A histidine on a short helix sat in the middle of this binding site, with small alanine and threonine side chains around it and aspartates toward the edges. It belonged to the target, a nuclear transport factor 2 family protein from Actinomycetes, and the binder was a 118-residue nanobody. Nothing was tested in the lab: every structure and every effect on binding was a model's prediction.

Target sequence: MSDTIDDIVHTYFAAWNDLDRGHRNATIEAIFTENATVIDPDWTAEGRNDIAAAIGHAREEKLGNLMLTVTKVISTHHDLALFSWHLVQPDASTAAPLATGYGVMSMEEGRINRAYNFFG

Starting nanobody: QWQLVESGGGLVQAGGSLRLSCTASGFTLSNFNAGWYRQTAGNEREWVAFIYTNGITVYADSVKGRFTISRDNAKNTVYLQMNSLKPEDTAVYYCATSSKEDYPSPSWGQGTPVTVSS

Modelled complex:
Amino acid sequence: MSDTIDDIVHTYFAAWNDLDRGHRNATIEAIFTENATVIDPDWTAEGRNDIAAAIGHAREEKLGNLMLTVTKVISTHHDLALFSWHLVQPDASTAAPLATGYGVMSMEEGRINRAYNFFG
Amino acid sequence: QWQLVESGGGLVQAGGSLRLSCTASGFTLSNFNAGWYRQTAGNEREWVAFIYTNGITVYADSVKGRFTISRDNAKNTVYLQMNSLKPEDTAVYYCATSSKEDYPSPSWGQGTPVTVSS
Repeated sequence: MSDTIDDIVHTYFAAWNDLDRGHRNATIEAIFTENATVIDPDWTAEGRNDIAAAIGHAREEKLGNLMLTVTKVISTHHDLALFSWHLVQPDASTAAPLATGYGVMSMEEGRINRAYNFFG
Repeated sequence: QWQLVESGGGLVQAGGSLRLSCTASGFTLSNFNAGWYRQTAGNEREWVAFIYTNGITVYADSVKGRFTISRDNAKNTVYLQMNSLKPEDTAVYYCATSSKEDYPSPSWGQGTPVTVSS
């Protein structure tokens, strides 16, 4: 369970970083439950289609060439994970991150049921 | 040193099958996400199928139900089983890997050409 949840955390961020819309949407379809929710500081989304639209909007309209890196899966228990992330410029991997944050996600039968993102 | 080698391409009639292989040397493929892309002359590479380190597989709509991606860790190899091939599947097929930590910096193989005749 914990190894699977660690991999899902990384796959979630792979979707955020995927510049190919078709690939990104297929990944989101595969890793979220049908009625999943994502709560970001700037938006909320319910269901796979709305989640794909919200992440896609952020990727395509707000993030430019910036990428998200999972810095640590801090703790897992039951079907929950707490993790940290950095927003980075990919060409300057040794520079300080442009933003940092945390996330919590819950799983249901190997898929993300809820995800919560925090800046900080 | 670190290499991806695609094989299994060739000429096949429509409705036929091929299995493509992508073998890694110099590194352990199961530590990476891996997938297949294809390219026709004059066009950009298009995503076909992808397998994540946790075993999740995803497919482009154009190949879903006909193509299957799989991994054999003992052979350090990723496969693409291509069934019910159509002339529009004609392309050079590339294997690609990416670190689950860094994206979108894939490493590419040299490609294996597939021709599907009508």

Residues are numbered sequentially along each chain, not by an antibody scheme. At the start, the nanobody's framework Trp47 lay against the target's Gly22, His23 and Ala26. In CDR2, Phe50 also met His23, Tyr52 reached Thr11, His23 and Thr27, Asn54 touched Asp7, and Val58 covered Ala26. In CDR3, Lys100 formed a salt bridge with the target's Asp7, while Tyr103 and Pro104 rested on Asp18 and Met67. Each design was made from the best one so far, called the parent.

The first design changed Val58 to Gly, for a large predicted loss. Valine had packed against the target's Ala26, and with glycine the model could not place the nanobody confidently. Removing the side chain probably took away a small but useful hydrophobic contact.

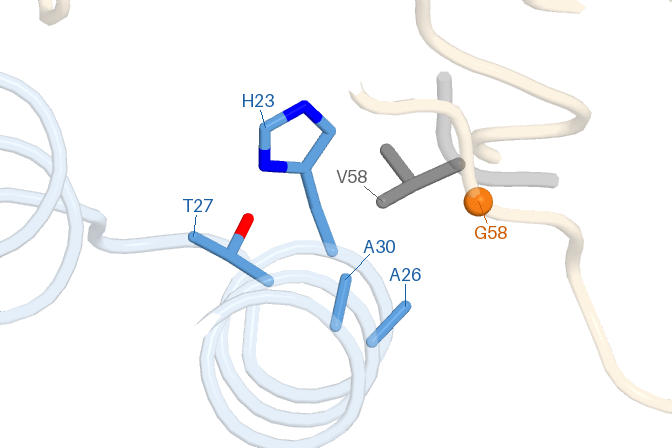
Val58 to Gly near the target's Ala26 and Thr27, with the old side chain in gray, the new residue in orange and target residues in blue. The close-ups each come from a single predicted structure, whose polar contacts are dashed; only those that persist from model to model count as bonds in the text.

Tyr52 to Arg, Asn54 to Asp and Ile56 to Pro, made together, were disfavored by the calculation. The tyrosine had hydrogen-bonded to the target's His23 and Thr27, the asparagine had touched Asp7, and the isoleucine had grazed Ile8, Ala30 and Ile31. No reliable pose emerged. Lost hydrogen bonds, an acid beside Asp7 or a strained backbone could each have contributed.

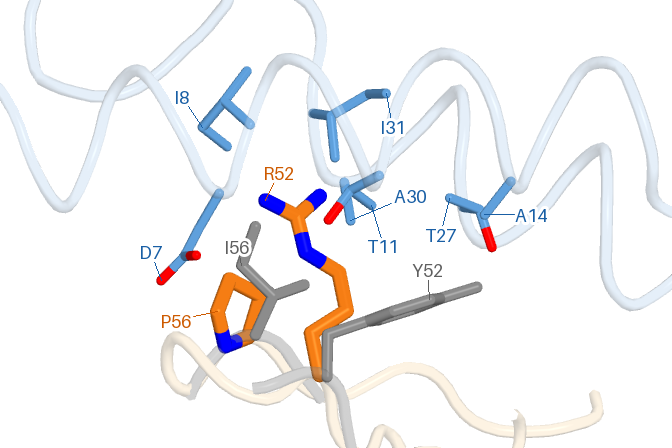
Tyr52 to Arg and Ile56 to Pro, laid onto the parent's pose, with the target's Thr11, Thr27, Ala30 and Ile31.

Changing Tyr103 to Met was predicted to diminish binding. The ring had leaned on the target's Asp18, and a flexible methionine may have filled that space less well, though the complex was too uncertain to show it.

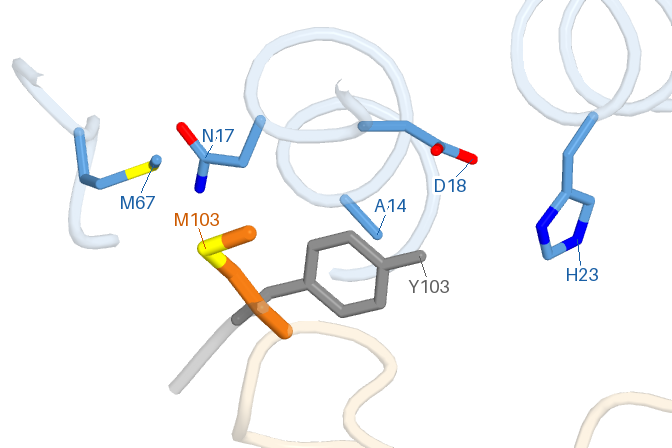
Tyr103 to Met, with the target's Asp18, His23 and Met67.

Asn54 to Ser was predicted to be neutral. Serine touched the target's Asp7 as asparagine had, and the binder's Tyr103 picked up a contact with the target's Met67. One small polar residue apparently served as well as another, and the parent stayed.

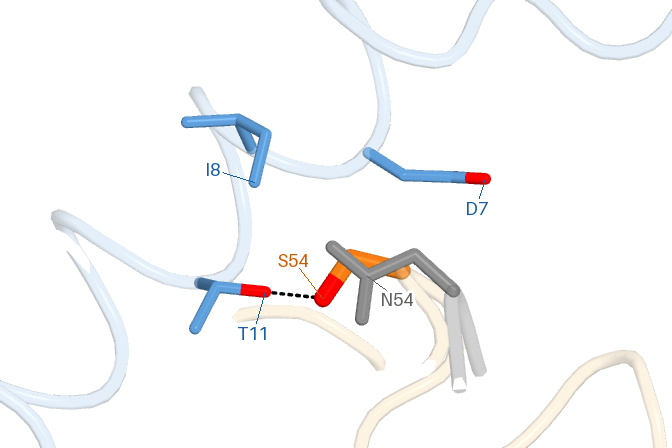
Asn54 to Ser beside the target's Asp7, Ile8 and Thr11.

A design combining Phe50 to Tyr, Tyr52 to Leu and Pro104 to Ala was expected to be a much weaker binder. The original rings had both met the target's His23, and the proline had met Met67; their replacements could not be located with confidence. Leucine cannot make tyrosine's side-chain hydrogen bonds, but any of the edits might have mattered.

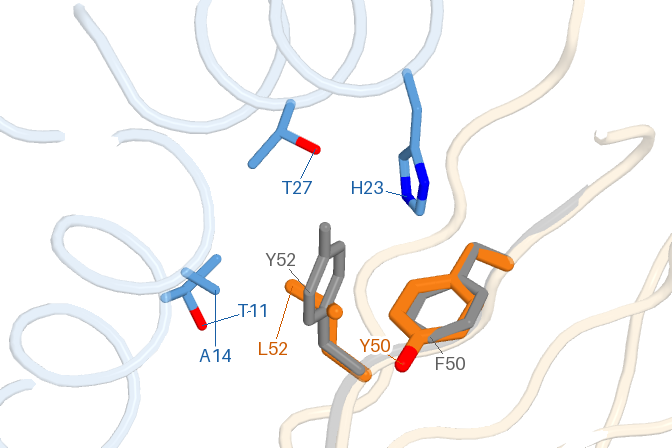
Tyr52 to Leu and Phe50 to Tyr, overlaid on the parent's pose, with the target's Thr11, His23 and Thr27.

Tyr52 to Phe, on its own, was predicted to be strongly deleterious. The edit kept the ring and removed only the hydroxyl that had bonded to the target's His23 and Thr27, yet the model no longer settled on a binding mode. This suggested that the polar tip helped anchor the nanobody.

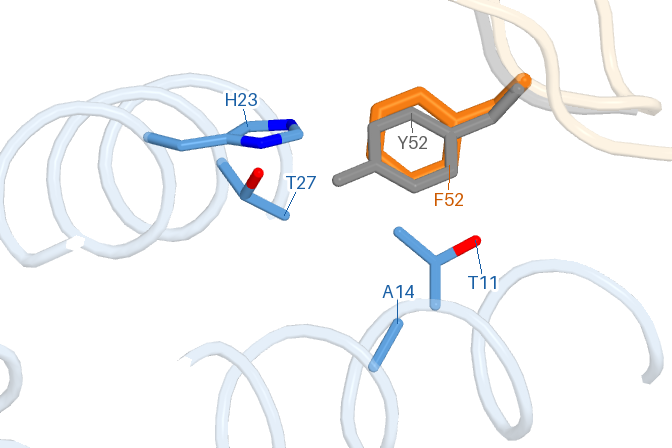
Tyr52 to Phe, placed on the parent's pose, with the target's Thr11, His23 and Thr27.

The calculation strongly disfavored Asn54 to Lys. Asparagine had sat against the target's Asp7, so a positive charge might have seemed a natural partner, but no dependable pose resulted. Lysine may have been too long for a position so close to the helix, where the binder's Lys100 already paired with that aspartate.

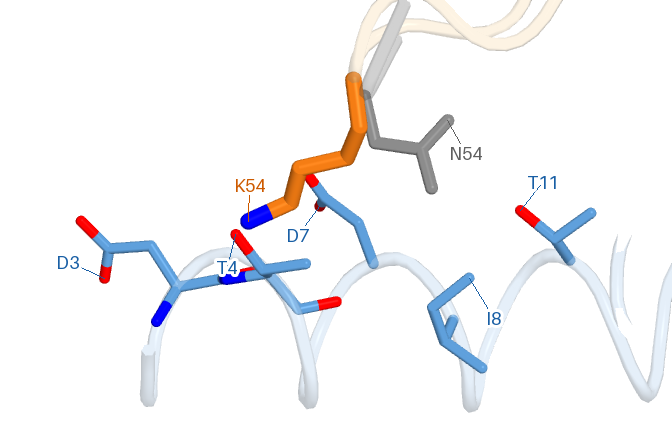
Asn54 to Lys, laid onto the parent's pose, near the target's Asp3, Asp7 and Ile8.

Val58 to Ser brought a predicted loss. The contacts that replaced valine's packing on the target's Ala26 were uncertain. The penalty was smaller than with glycine, and both results fitted a preference for some nonpolar bulk over that alanine.

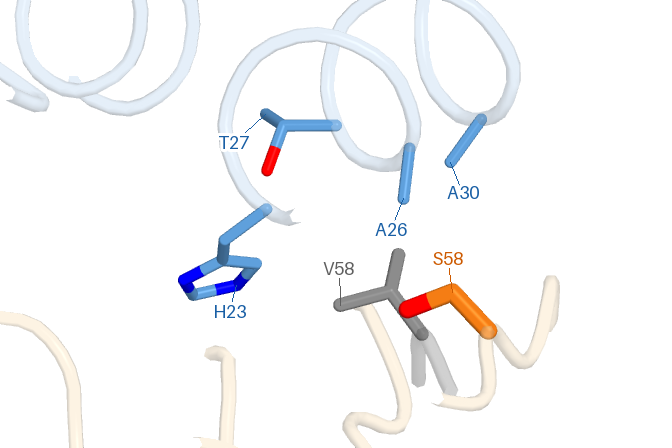
Val58 to Ser, with the target's Ala26, Thr27 and Ala30.

Tyr103 to Val was predicted to boost binding, and this design became the parent. Valine kept the contact with the target's Asp18 and added His23. Elsewhere, the binder's Asn54 reached the target's Ile8, and its Glu101 gained packing on Thr69 and a backbone-to-backbone hydrogen bond with Ala14. In exchange, Trp47 left the target's Gly22 and Tyr52 lost its bond to His23. A short, branched side chain may have let CDR3 settle closer than tyrosine or methionine allowed.

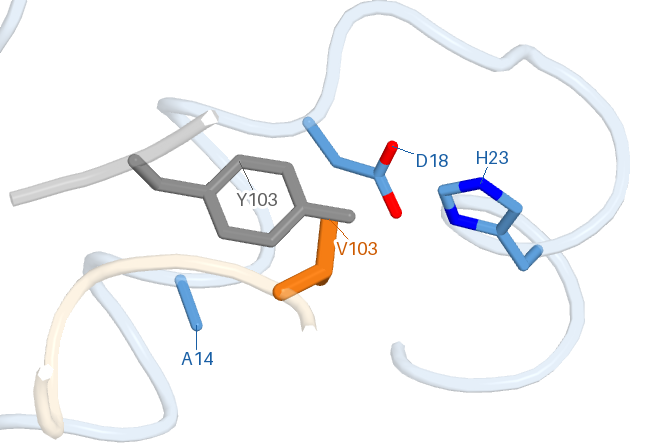
Tyr103 to Val, with the earlier binder laid onto the new pose beside the target's Ala14, Asp18 and His23.

Asn54 to Pro gave a large predicted gain and was carried forward with Val103. Proline lay against the target's Asp7 and Ile8, just as asparagine had, so the contacts alone did not explain the result. Its compact ring may have steadied the CDR2 turn while offering Ile8 a nonpolar surface, a combination that neither serine nor lysine could provide.

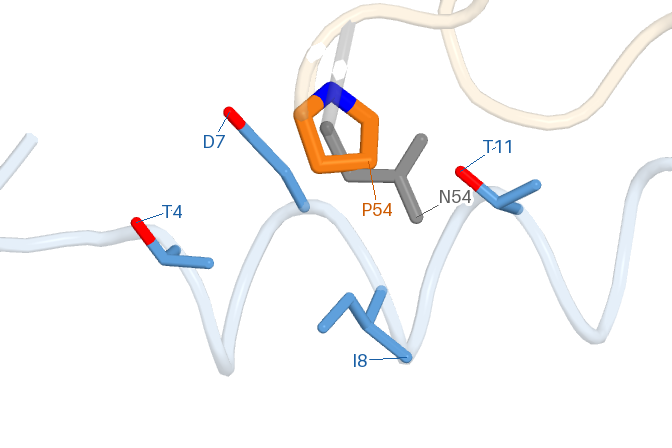
Asn54 to Pro, with the target's Asp7, Ile8 and Thr11.

With Tyr52 to Trp, the nanobody was expected to be a far weaker binder. Tryptophan still touched the target's Thr11 and Thr27 and spread onto Ala14 and His23, but the hydrogen bond to Thr27 disappeared. Broader packing apparently could not make up for a well-placed hydroxyl.

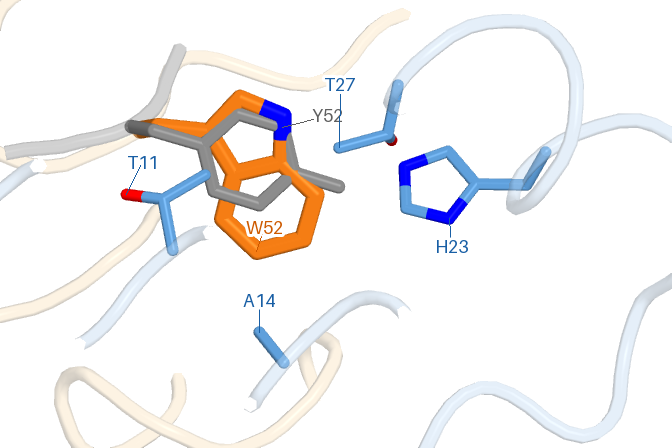
Tyr52 to Trp among the target's Thr11, Ala14, His23 and Thr27.

Asp102 to Asn left predicted binding about the same and was not kept. Both residues only brushed the target's Ala14 and Asn17, so the charge seemed to matter little. The binder's Glu101 lost a hydrogen bond to the target's Thr69 at no evident cost.

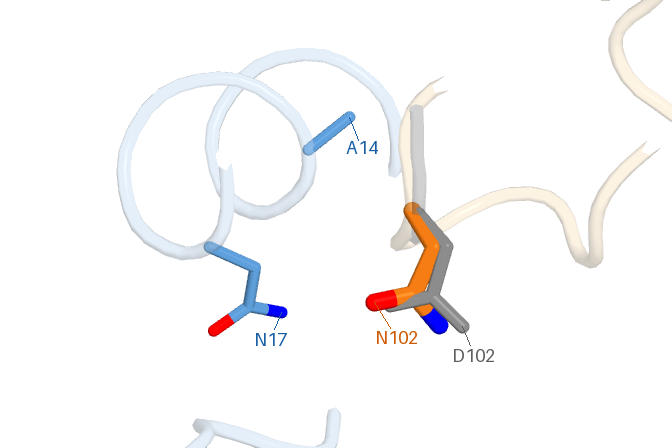
Asp102 to Asn near the target's Ala14 and Asn17.

Tyr52 to His was predicted to diminish binding sharply. Where tyrosine had packed on the target's Thr11 and bonded to Thr27, histidine yielded no trustworthy arrangement. Although aromatic and polar, it was probably too short to reach the same partner.

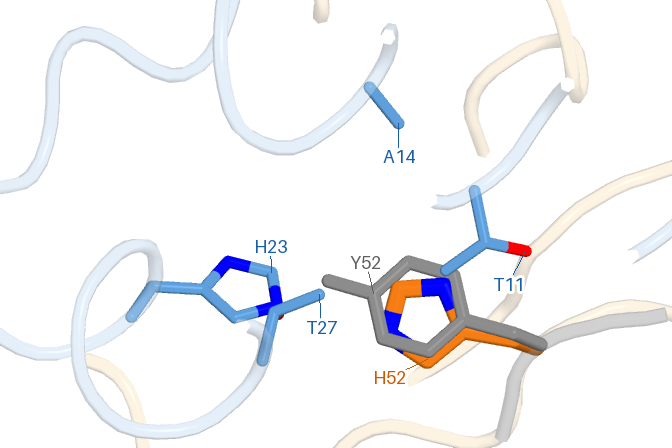
Tyr52 to His, with the target's Thr11, Ala14, His23 and Thr27.

The calculation was indifferent to Ser105 to Asn. Neither residue made lasting contact with the target, which likely explained the tolerance, and the parent was retained.

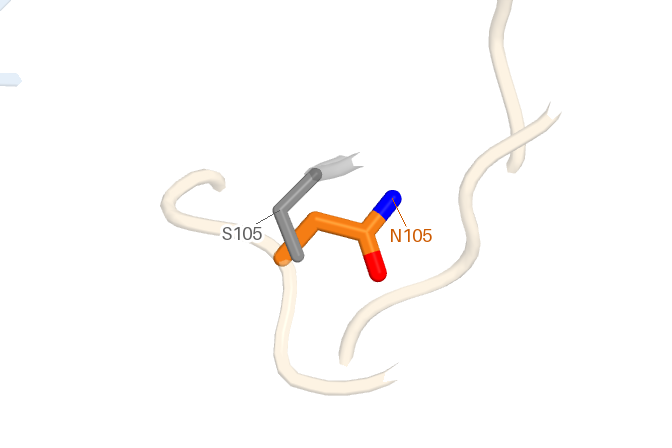
Ser105 to Asn, with no target residue close enough to be drawn.

Together, Thr53 to Val, Pro54 to Gly and Lys100 to Asp produced a large predicted loss. All the original residues had engaged the target's Asp7. Now Val53 and Gly54 only skimmed it, the Ile8 contact was gone, and Asp100 kept its packing on His10 but had no salt bridge. Although Trp47 regained the target's Gly22, Ile56 lost Ile31, Glu101 lost its bond to the Val70 backbone, and Val103 lost His23. Charge repulsion and a looser turn were both plausible causes, but could not be separated.

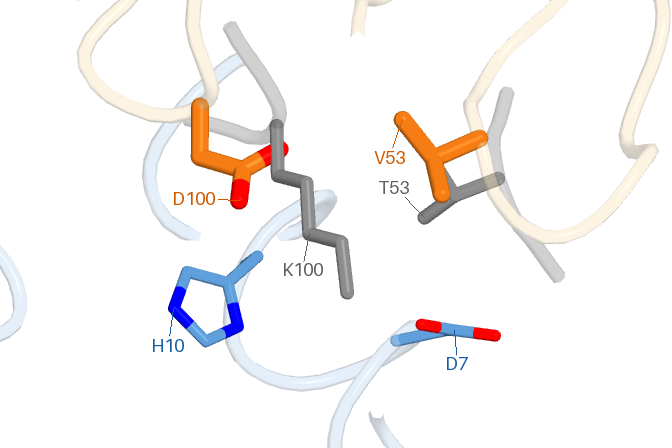
Lys100 to Asp and Thr53 to Val, with the target's Asp7 and His10.

The combination of Ala34 to Met, Glu101 to Ser and Val103 to Thr was predicted to be deleterious. Serine kept a backbone hydrogen bond to the target's Asn17 and made one with Ala14, but gave up glutamate's contacts with Thr69 and Val70. Threonine sat on Asp18 and His23 as valine had. Position 34, in CDR1, had no steady target contact either way, so any harm from methionine was presumably indirect.

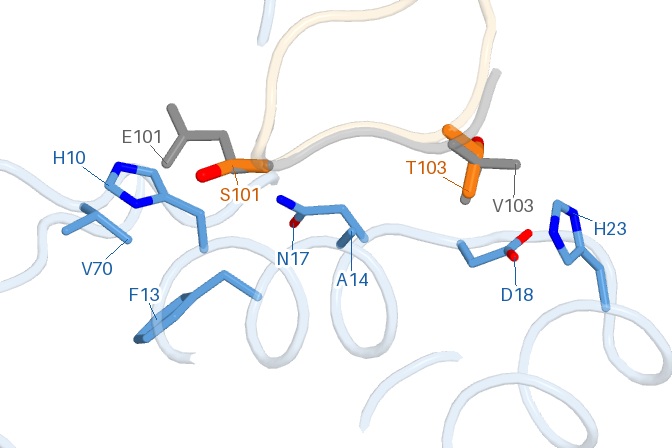
Glu101 to Ser and Val103 to Thr, with the target's Asn17, Asp18, His23 and Val70.

A design with Phe50 to His, Tyr52 to Phe and Thr53 to Ile was heavily disfavored by the calculation. In the parent, these positions had met the target's His23, Thr11 and Thr27, and Asp7, respectively; the variant had no convincing pose. Losing the tyrosine hydroxyl, already costly alone, might have been enough, leaving the other edits hard to judge.

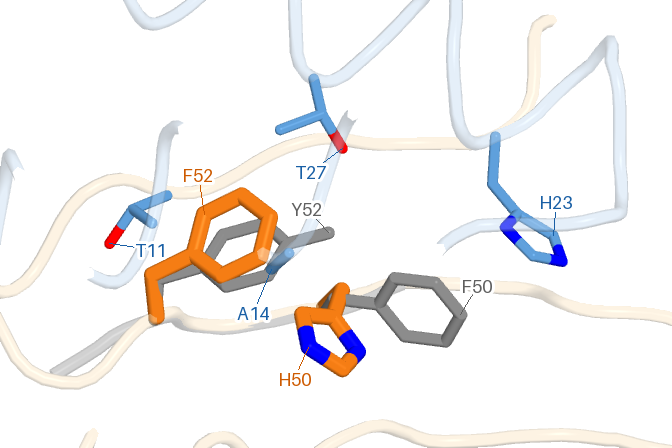
Tyr52 to Phe and Phe50 to His, overlaid on the parent's pose, with the target's Thr11, His23 and Thr27.

Asp102 to Asn, Val103 to Thr and Pro104 to Gly were jointly predicted to be beneficial, giving a new parent. Threonine preserved the packing on the target's Asp18 and His23 and added a hydrogen bond to Asp18, which it had not made alongside Met34 and Ser101. Asn102 still only grazed Ala14 and Asn17, position 104 had no steady contact before or after, and the binder's Thr53 lost its packing on Asp7. Glycine may have freed the loop to aim threonine's hydroxyl, but the credit belonged to the set.

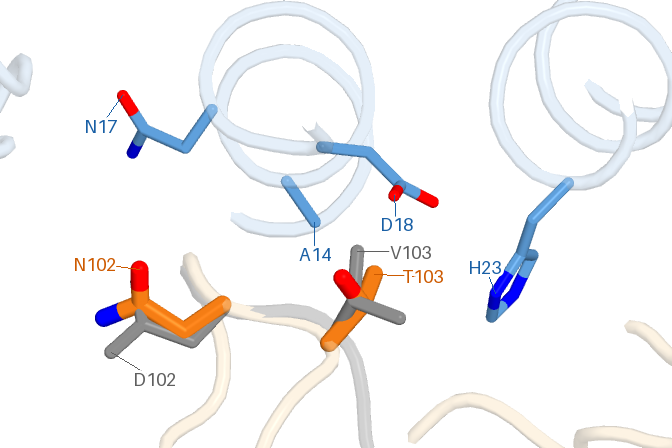
Val103 to Thr and Asp102 to Asn, with the target's Ala14, Asn17, Asp18 and His23.

Glu101 to Ser, made alone, caused no appreciable change in predicted binding and was not adopted. Contacts with the target's Thr69 and Val70 vanished, while the backbone hydrogen bond to Asn17 survived. The glutamate side chain therefore seemed dispensable, at least in this parent.

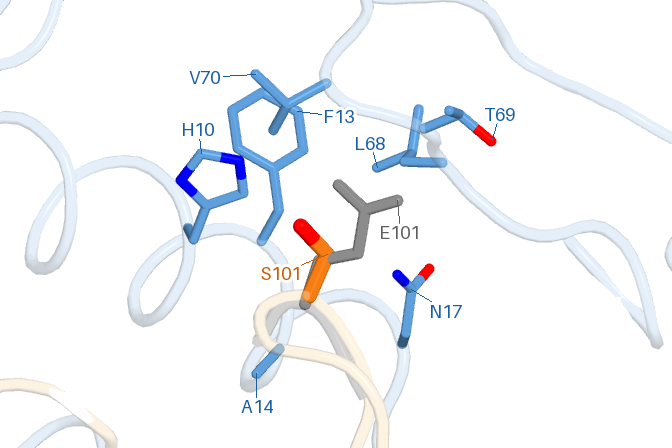
Glu101 to Ser, with the target's Asn17, Thr69 and Val70.

The best design overall carried Asn54 to Pro, Asp102 to Asn, Tyr103 to Thr (by way of valine) and Pro104 to Gly. It was expected to be a much stronger binder than the start, and its confidently modelled interface again included the bond from Tyr52 to the target's His23.

Final nanobody: QWQLVESGGGLVQAGGSLRLSCTASGFTLSNFNAGWYRQTAGNEREWVAFIYTPGITVYADSVKGRFTISRDNAKNTVYLQMNSLKPEDTAVYYCATSSKENTGSPSWGQGTPVTVSS

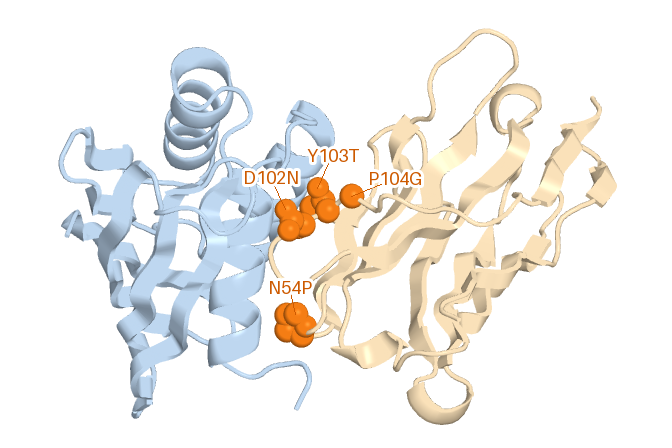
The whole final complex, with the target in pale blue, the binder in pale orange and side chains that differ from the start as orange spheres.

Against this target, the predictions favored a binder built around Tyr52, with its ring on the target's Thr11 and Thr27 and its hydroxyl bonded to Thr27 and His23. Every design that replaced it fared worse, even with another aromatic. Beside it, Trp47 and Phe50 covered the target's His23, though neither was edited alone, and nonpolar Val58 was preferred to glycine or serine over Ala26.

Facing the target's Asp7 and Ile8, the predictions favored a compact, rigid proline at binder position 54, with Lys100 supplying a salt bridge nearby. At position 103 they favored a short, branched residue against Asp18 and His23: valine, or threonine in the company of Asn102 and Gly104. Binder positions 101, 102 and 105 tolerated the polar swaps tried. The changes to avoid were replacing Tyr52, trimming Val58, putting lysine at 54 or methionine at 103 and, less certainly, reversing the charge of Lys100.